The target is a bacterial P-II family nitrogen regulator.

Target sequence: MPLTQRKLVTIIAESALESLLVRDLKRLGVSGYTVADVRGEGARGKRKGDWDQNRTICLTSICQSPLAHAILDHLAATYFEDYAIVAYLSDVDVHRANKF

Starting nanobody, numbered sequentially rather than by an antibody scheme: EVQLVESGGGLVQAGDSLRLSCTASGRTSSIKFTAWFRQAPGKEREFVSVIYLRYSATDYADSVRGRFSISADSAKNTVYLQMNSLKPEDTAVYYCAVSFSGAYNAAVNGAGVDHWGQGTQVTVSS

Modelled complex:
């Protein structure tokens, strides 16, 4: 099978957002996602009070470019003002693109 | 209300190019995706191409990737489909479609299309 180019959406957010982010991604049309517990230090998103860095997640999804951009647009409109959240896109090559 | 007008269809020979236009009017600020679909005689309507307008992020059905190009001119509220290297199997009525919800799968499978154009015929003879 040839490799197919896709976008990898990466979202780093407080763990309290996990269920909301998953709901939103499903509504927008992702075919799947992965959640990992992560640690790190970064942007200062303390508008909803202090939260423990041990409660940070990294949520990822591989998807088509228009969907990836719609996801970032939605996150900016919905979460960026009030929550600690970072999102970005990467280019990836994948096998079995029909799985994503 | 949003209204869509397609234009640019016609009869051409294999190997030729055509450019379709889809001009939107009315309350166009709600449009997030514009897509092209096509329906050949006796076949189901199928996805051709899509653009997420705010970032001009595009995708294509495998059957047209590399030959067709979707673009937008926001000043004219117009989305174009440039069709190069046309083949007889590209013969179809081409429809433009818009979606407001931001839900990608719904926009590309047709179930979440909010408005359809009336269609423009493209005929490619060998």
């Amino acid at each position: 099978m040839p490799l197919t180019q896709r976008k990898l959406v990466t979202i780093i957010a407080e763990s309290a957002l996990e269920s909301l982010l998953v709901r939103d991604l499903k509504r927008l049309g992702v075919s799947g996602y992965t959640v990992a517990d992560v640690r790190g230090e970064g942007a200062r998103g303390k508008r909803k009070g202090d939260w423990d860095q041990n409660r940070t997640i990294c949520l990822t999804s591989i998807c088509q470019s228009p969907l990836a951009h719609a996801i970032l647009d939605h996150l900016a409109a919905t979460y960026f003002e009030d929550y600690a959240i970072v999102a970005y896109l990467s280019d990836v090559d994948v096998h079995r693109a029909n799985k994503f | 209300e949003v209204q869509l007008v397609e234009s640019g269809g016609g009869l051409v020979q294999a190997g030729d190019s055509l450019r379709l236009s889809c001009t939107a009017s009315g309350r166009t600020s709600s449009i997030k995706f514009t897509a092209w679909f096509r329906q050949a005689p006796g076949k189901e309507r199928e996805f051709v191409s899509v653009i997420y307008l705010r970032y001009s992020a595009t995708d294509y059905a495998d059957s047209v990737r590399g030959r067709f190009s979707i673009s937008a001119d926001s000043a004219k509220n117009t989305v174009y489909l440039q069709m190069n290297s046309l083949k007889p199997e590209d013969t179809a009525v081409y429809y433009c479609a818009v979606s407001f919800s931001g839900a990608y799968n719904a926009a590309v499978n047709g179930a979440g299309v909010d408005h359809w154009g009336q269609g423009t015929q493209v005929t490619v003879s060998s």

Nothing here is measured; every structure and every effect on binding is a prediction.

Q: Does Y55D make the binder stickier to the target?

A: No, it is predicted to be less sticky, so the starting sequence remains the working design. In the binder's CDR2, Y55 rests against target H69 and D73. Aspartate keeps contact with H69 and adds a hydrogen bond to it, but puts a negative charge beside D73. That repulsion, along with the lost ring, probably outweighs the new bond.

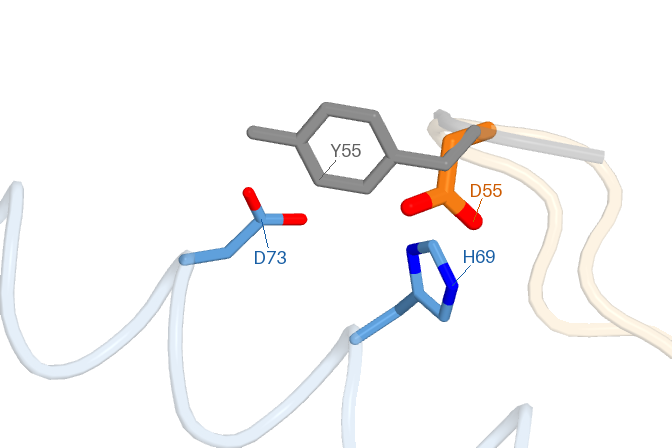
Y55D beside target H69 and D73, with the old side chain in gray, the new one in orange and target residues in blue. Only one of the repeated predictions is pictured each time, with dashes for its possible hydrogen bonds; the text goes by what most predictions agree on, which may be fewer bonds.

Q: Does the G102P variant bind more tightly or more loosely than the working design?

A: More tightly, by prediction, and the mutation is kept. In CDR3, glycine only grazes target L28 and A70, whereas proline settles against L28. Replacing a flexible glycine may both steady the loop and supply some nonpolar contact.

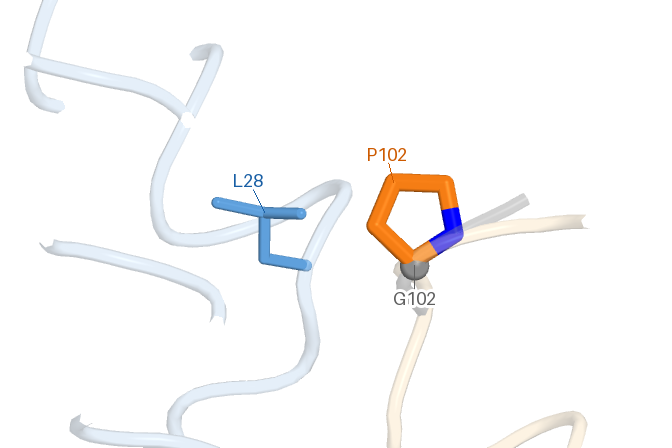
G102P beside target L28.

Q: After A103N/A107I/G110P, how well does the binder bind?

A: It is predicted to bind better than before, and all three CDR3 mutations join the working design. A103 merely brushes target R27 and L28; asparagine lies against both and hydrogen-bonds to the R27 backbone. Positions 107 and 110 make no lasting target contact before or after. Meanwhile, binder P102 eases off target L28, and binder N105 loses its packing against target G29. The new hydrogen bond is a plausible source of the gain, but this trial cannot separate it from changes in loop shape.

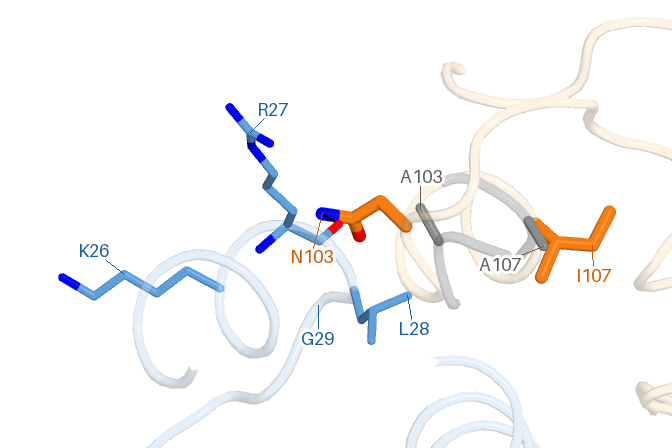
A103N and A107I, shown with target K26, R27, L28 and G29.

Q: Could F33V/R54K/D59S give the binder a tighter hold on the target?

A: No, the modelled hold is far looser, and the set is dropped. In the working design, F33 of CDR1 touches target P66 and A70, while in CDR2, R54 forms a salt bridge with target D73 and D59 sits against target Q64 and P66. The variant cannot be placed reliably, so its contacts are unknown. Lysine keeps the charge, but shrinking two side chains around P66 may leave gaps.

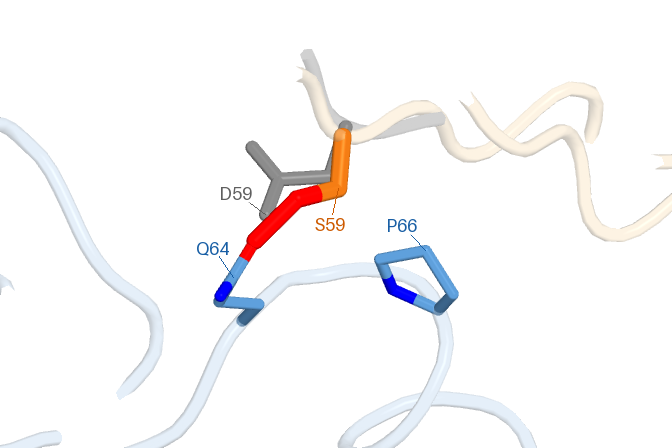
D59S beside target Q64 and P66.

Q: Does the Y104M variant bind less or more avidly than the working design?

A: Far less avidly, according to the prediction, so tyrosine stays. Y104 in CDR3 shares a backbone-to-backbone hydrogen bond with target L28 and lies against Q64, P66 and L67. Methionine keeps all these partners, and binder P102 even regains L28, so the contacts alone do not explain the loss. Perhaps a broad, rigid ring fills this surface better than a flexible chain.

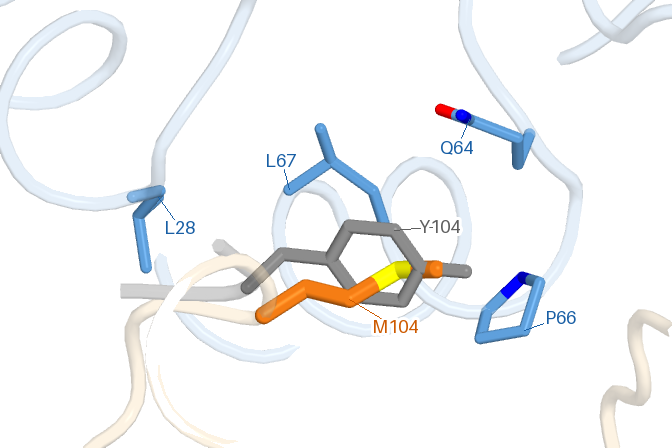
Y104M among target L28, Q64, P66 and L67.

Q: Does F33Y/P102E/Y104N make the binder stickier?

A: No, it is expected to be much less sticky, and the working design stands. Beforehand, binder F33 meets target P66 and A70, P102 skims target R27 and L28, and Y104 covers target Q64, P66 and L67. No trustworthy arrangement emerges for the variant. Losing the ring at 104 is a reasonable suspect, given Y104M, though the other mutations may contribute.

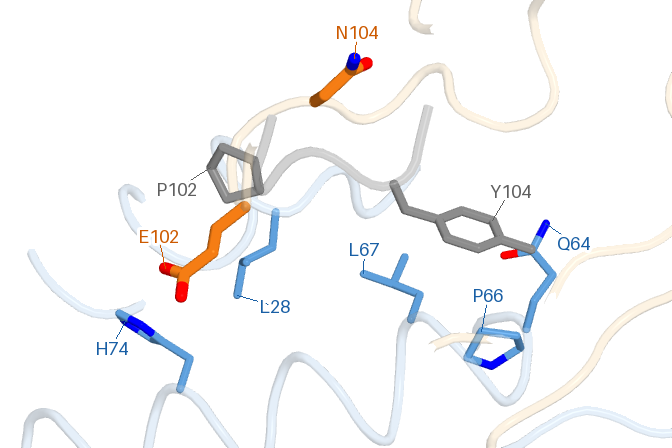
Y104N and P102E, overlaid on the earlier design's pose, with target L28, Q64, P66, L67 and H74.

Q: Would the Y52F/D59M/Y104H variant bind more tightly or more loosely?

A: Far more loosely in the prediction, so it is set aside. Y52 in CDR2 touches target P66, H69, A70 and D73 and hydrogen-bonds to D73. Phenylalanine lacks the hydroxyl for such a bond, while the other mutations alter two binder residues facing target Q64 and P66. The variant's placement is uncertain, and no single mutation can be blamed.

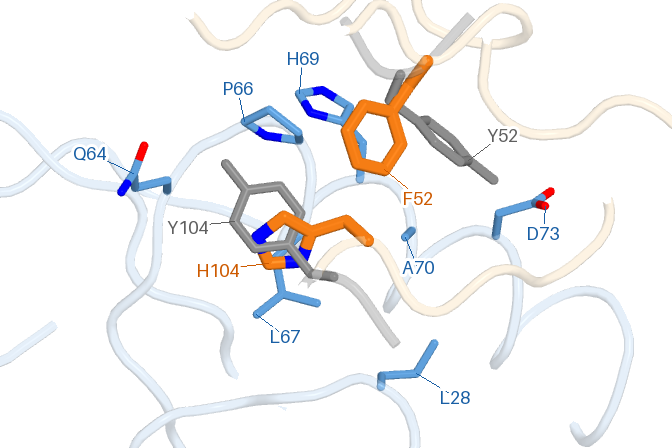
Y52F and Y104H with target L28, Q64, P66, L67, H69, A70 and D73.

Q: How well does the binder bind after R54Y/T58M/N103Q?

A: Much less well than before, by prediction, and none of these is kept. Tyrosine at 54 gives up the salt bridge to target D73 and finds no steady partner. Position 58 in CDR2 only grazes target S65 and P66 either way. The longer glutamine at 103 still touches target R27 but loses the backbone hydrogen bond and the L28 contact. Binder P102 regains L28, while N105 loses its hydrogen bond to the target G29 backbone. Together, the lost polar links probably account for the decline.

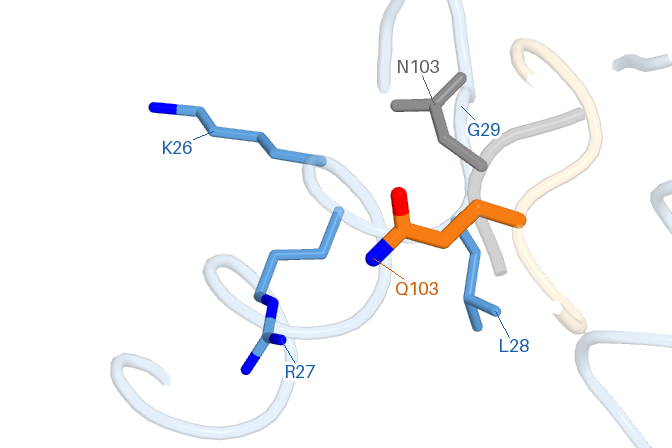
N103Q beside target K26, R27, L28 and G29.

Q: Could F33Y alone tighten the binder's hold?

A: No, the computed hold stays similar, and the working design keeps phenylalanine. Both rings rest on target P66, although tyrosine no longer packs against A70. The site seems to accommodate the extra hydroxyl without gaining a hydrogen bond from it.

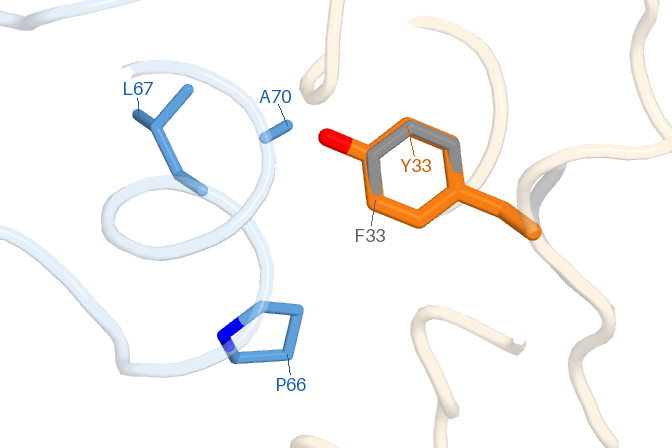
F33Y beside target P66, L67 and A70.

Q: Is the Y52R/Y55M/N103R variant a less or a more avid binder?

A: It is predicted to be far less avid and is discarded. The mutations remove two CDR2 rings that lie against target H69 and D73, plus the asparagine bonded to the target R27 backbone. No dependable new contacts can be read. Arginine at 52 might seem suited to acidic D73, but charge apparently cannot make up for everything this set removes.

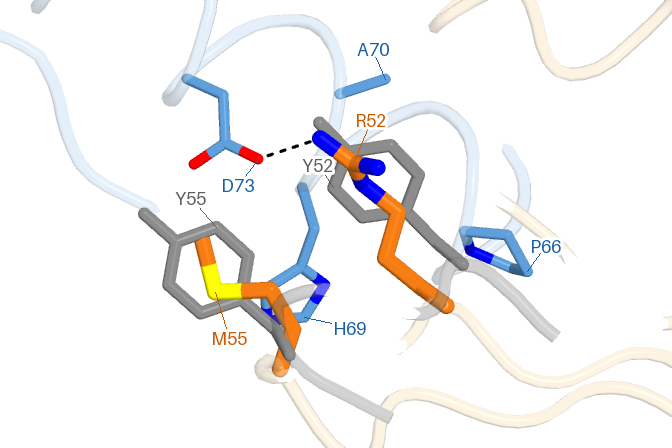
Y52R and Y55M with target P66, H69, A70 and D73.

Q: Does Y52W/R54Y/P102L make the binder stickier to the target?

A: No, it is modelled as far less sticky, and nothing carries forward. Binder Y52 and R54 normally grip target D73 with a hydrogen bond and a salt bridge, while P102 lightly brushes target R27 and L28. The variant has no clear placement. A bulkier ring at 52, the lost charge at 54 and a freer backbone at 102 could each play a part.

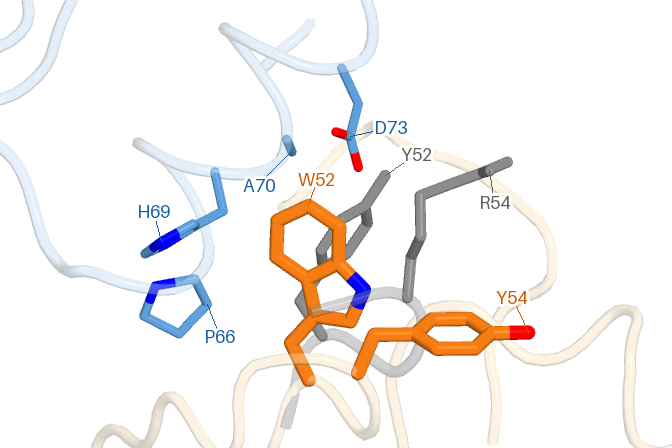
Y52W and R54Y with target P66, H69, A70 and D73.

Q: Does N105V leave the binder more tightly or more loosely bound?

A: More loosely, the prediction says, so asparagine stays. N105 in CDR3 hydrogen-bonds to the backbone of target G29. Valine touches that glycine, but its nonpolar side chain cannot form the bond, suggesting that this stretch of backbone prefers a polar partner.

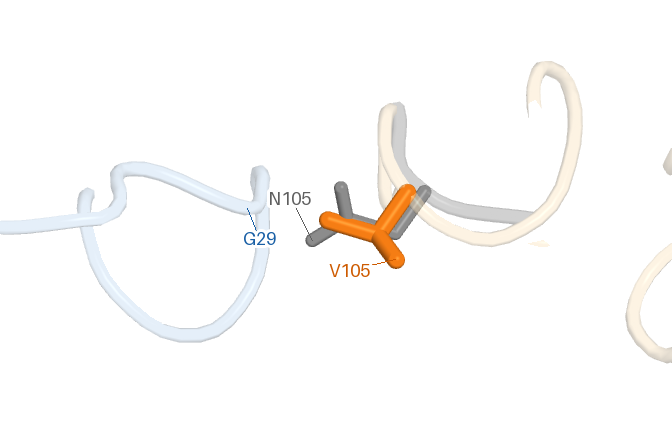
N105V beside target G29.

Q: After P102Y, how well does the binder bind?

A: About as well as before, by prediction, and proline is retained. Where proline skims target R27 and L28, tyrosine reaches over to A70, D73 and H74. In exchange, binder N103 loses its packing against target R27 and L28, and N105 its hydrogen bond to target G29. The gains and losses may roughly cancel.

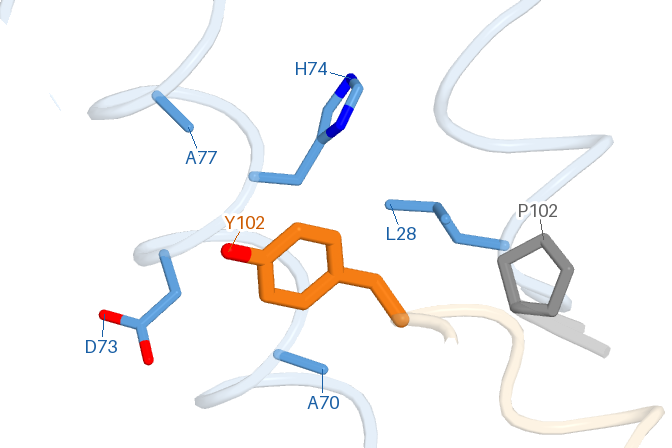
P102Y with target L28, A70, D73, H74 and A77.

Q: Could V50Q/Y52L/N103S give the binder a tighter hold?

A: No, the expected hold is much looser, and the working design is unchanged. V50 in CDR2 hardly reaches target P66, but binder Y52 and N103 hydrogen-bond to target D73 and R27, respectively. Leucine has neither ring nor hydroxyl, and serine is shorter than asparagine, so both links may suffer. That remains an inference, since the variant's position is unresolved.

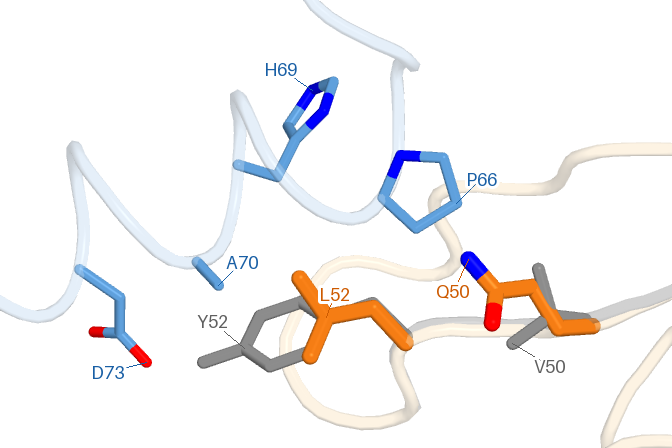
Y52L and V50Q, overlaid on the earlier design's pose, with target P66, H69, A70 and D73.

Q: Does the N103A variant bind less or more avidly than the working design?

A: Far less avidly, as computed, so N103 stays. Alanine touches target L28 but loses both the packing and the backbone hydrogen bond with R27, and binder N105 lets go of target G29. Because I107 and P110 remain in place, this reversal isolates the value of the asparagine, which may also help position the neighbouring residues.

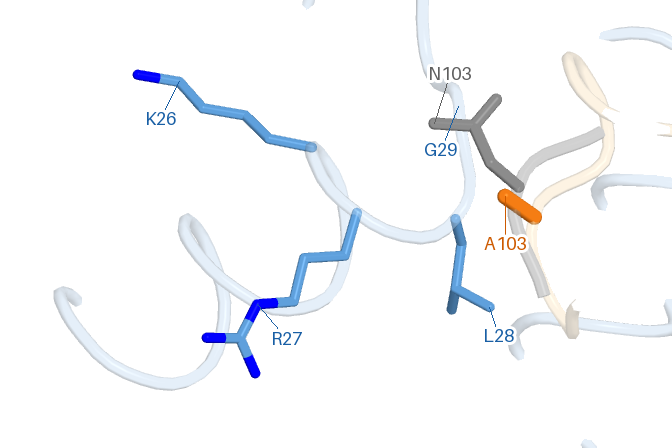
N103A beside target K26, R27, L28 and G29.

Q: Does Y104L make the binder stickier?

A: No, it is predicted to be much less sticky and is not kept. Leucine still meets target Q64 and L67 but loses P66 and the backbone hydrogen bond with L28. Binder P102 regains L28, yet N103 stops packing against target R27 and N105 loses its bond to target G29. As with methionine, hydrophobicity alone seems a poor substitute for tyrosine's shape.

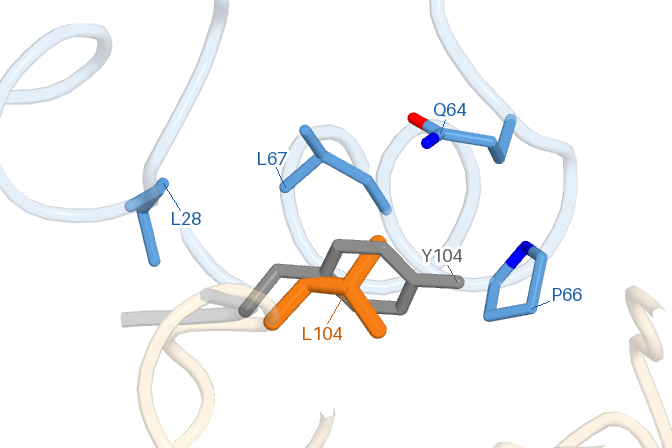
Y104L among target L28, Q64, P66 and L67.

Q: Would the D59K variant bind more tightly or more loosely?

A: Far more loosely, by prediction, so aspartate remains. Binder D59 lies against target Q64 and P66, and with lysine there is no reliable picture of the complex. D59 shows no salt bridge to the target, so the contacts leave the cause open; greater length and reversed charge are both candidates.

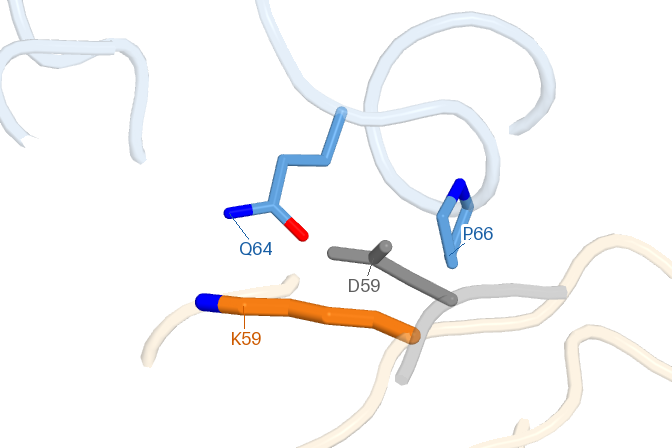
D59K beside target Q64 and P66.

Q: How well does the binder bind after Y52A/T58R/Y104T?

A: It is expected to bind much less well, and the set is dropped. Small residues replace binder Y52 and Y104, which together reach target L28 and the surface from Q64 to D73. Arginine adds bulk and charge where T58 only grazes target S65 and P66. The new contacts cannot be established, but removing both rings probably strips away much of the interface.

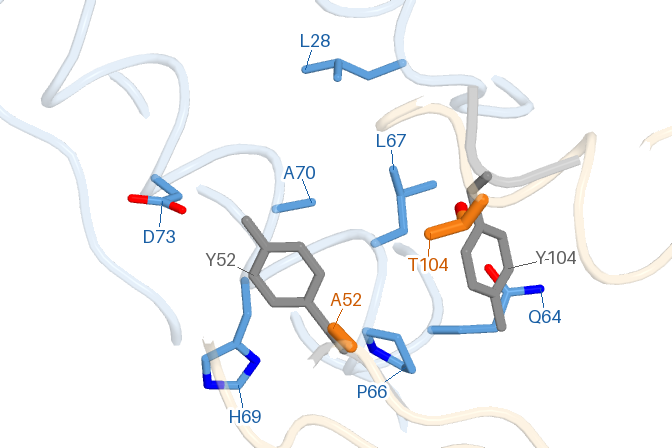
Y104T and Y52A, overlaid on the earlier design's pose, with target L28, Q64, P66, L67, H69, A70 and D73.

Q: Could F33Y/T34M/V113I give the binder a tighter hold on the target?

A: Yes, the predicted hold is tighter, and all three mutations are kept. Y33 preserves the contact with target P66 but not A70. Neither position 34 in CDR1 nor 113 in CDR3 steadily touches the target before or after, so the contacts do not explain the gain. Since F33Y alone changes little, M34, I113 or the combination may help by supporting the loops from within.

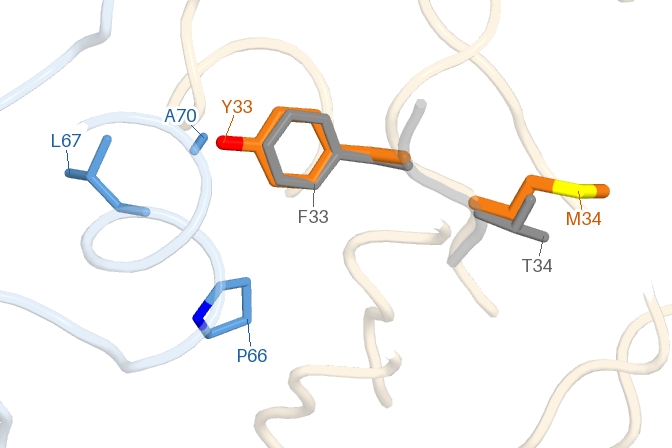
F33Y and T34M, shown with target P66, L67 and A70.

The best design overall carries F33Y/T34M/G102P/A103N/A107I/G110P/V113I. It is predicted to bind far better than the starting nanobody, and its interface is modelled with confidence.

Final sequence: EVQLVESGGGLVQAGDSLRLSCTASGRTSSIKYMAWFRQAPGKEREFVSVIYLRYSATDYADSVRGRFSISADSAKNTVYLQMNSLKPEDTAVYYCAVSFSPNYNAIVNPAGIDHWGQGTQVTVSS

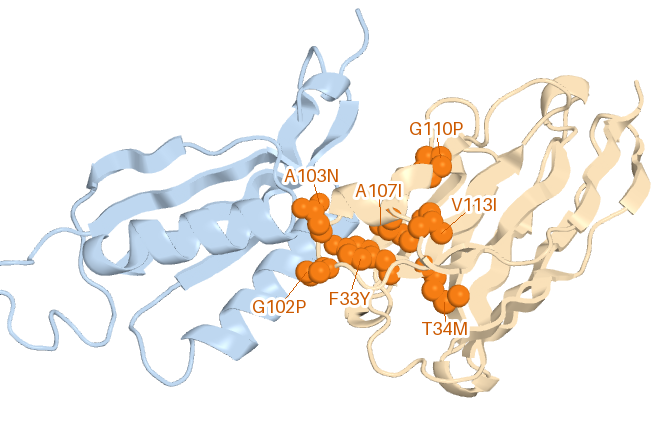
The whole final complex, with the target in pale blue, the binder in pale orange and side chains that differ from the start as orange spheres.

The predictions favor a binder that engages two neighbouring patches. On the target surface from Q64 to D73, they favor tyrosine at binder position 52 for packing and a hydrogen bond to D73, arginine at 54 for a salt bridge to the same residue, and tyrosine at 55 against H69 and D73. The case for 52 and 54 rests on contacts and combined mutations, as neither is changed alone. Around target P66, either phenylalanine or tyrosine serves at binder position 33, and aspartate is strongly preferred to lysine at 59.

Along target K26 to G29, the predictions favor hydrogen bonds to the backbone. In the final design, binder N103 bonds to K26 and R27, Y104 to L28 through its own backbone, and N105 to G29. The Y104 ring also joins the two patches by covering target Q64, P66 and L67. Proline or tyrosine suits binder position 102, while M34, I107, P110 and I113 belong to favorable sets without being individually tested.

The changes to avoid, on these predictions, are a negative charge at 55 beside target D73, lysine at 59, aliphatic replacements for Y104, and nonpolar side chains in place of the short amides at 103 and 105.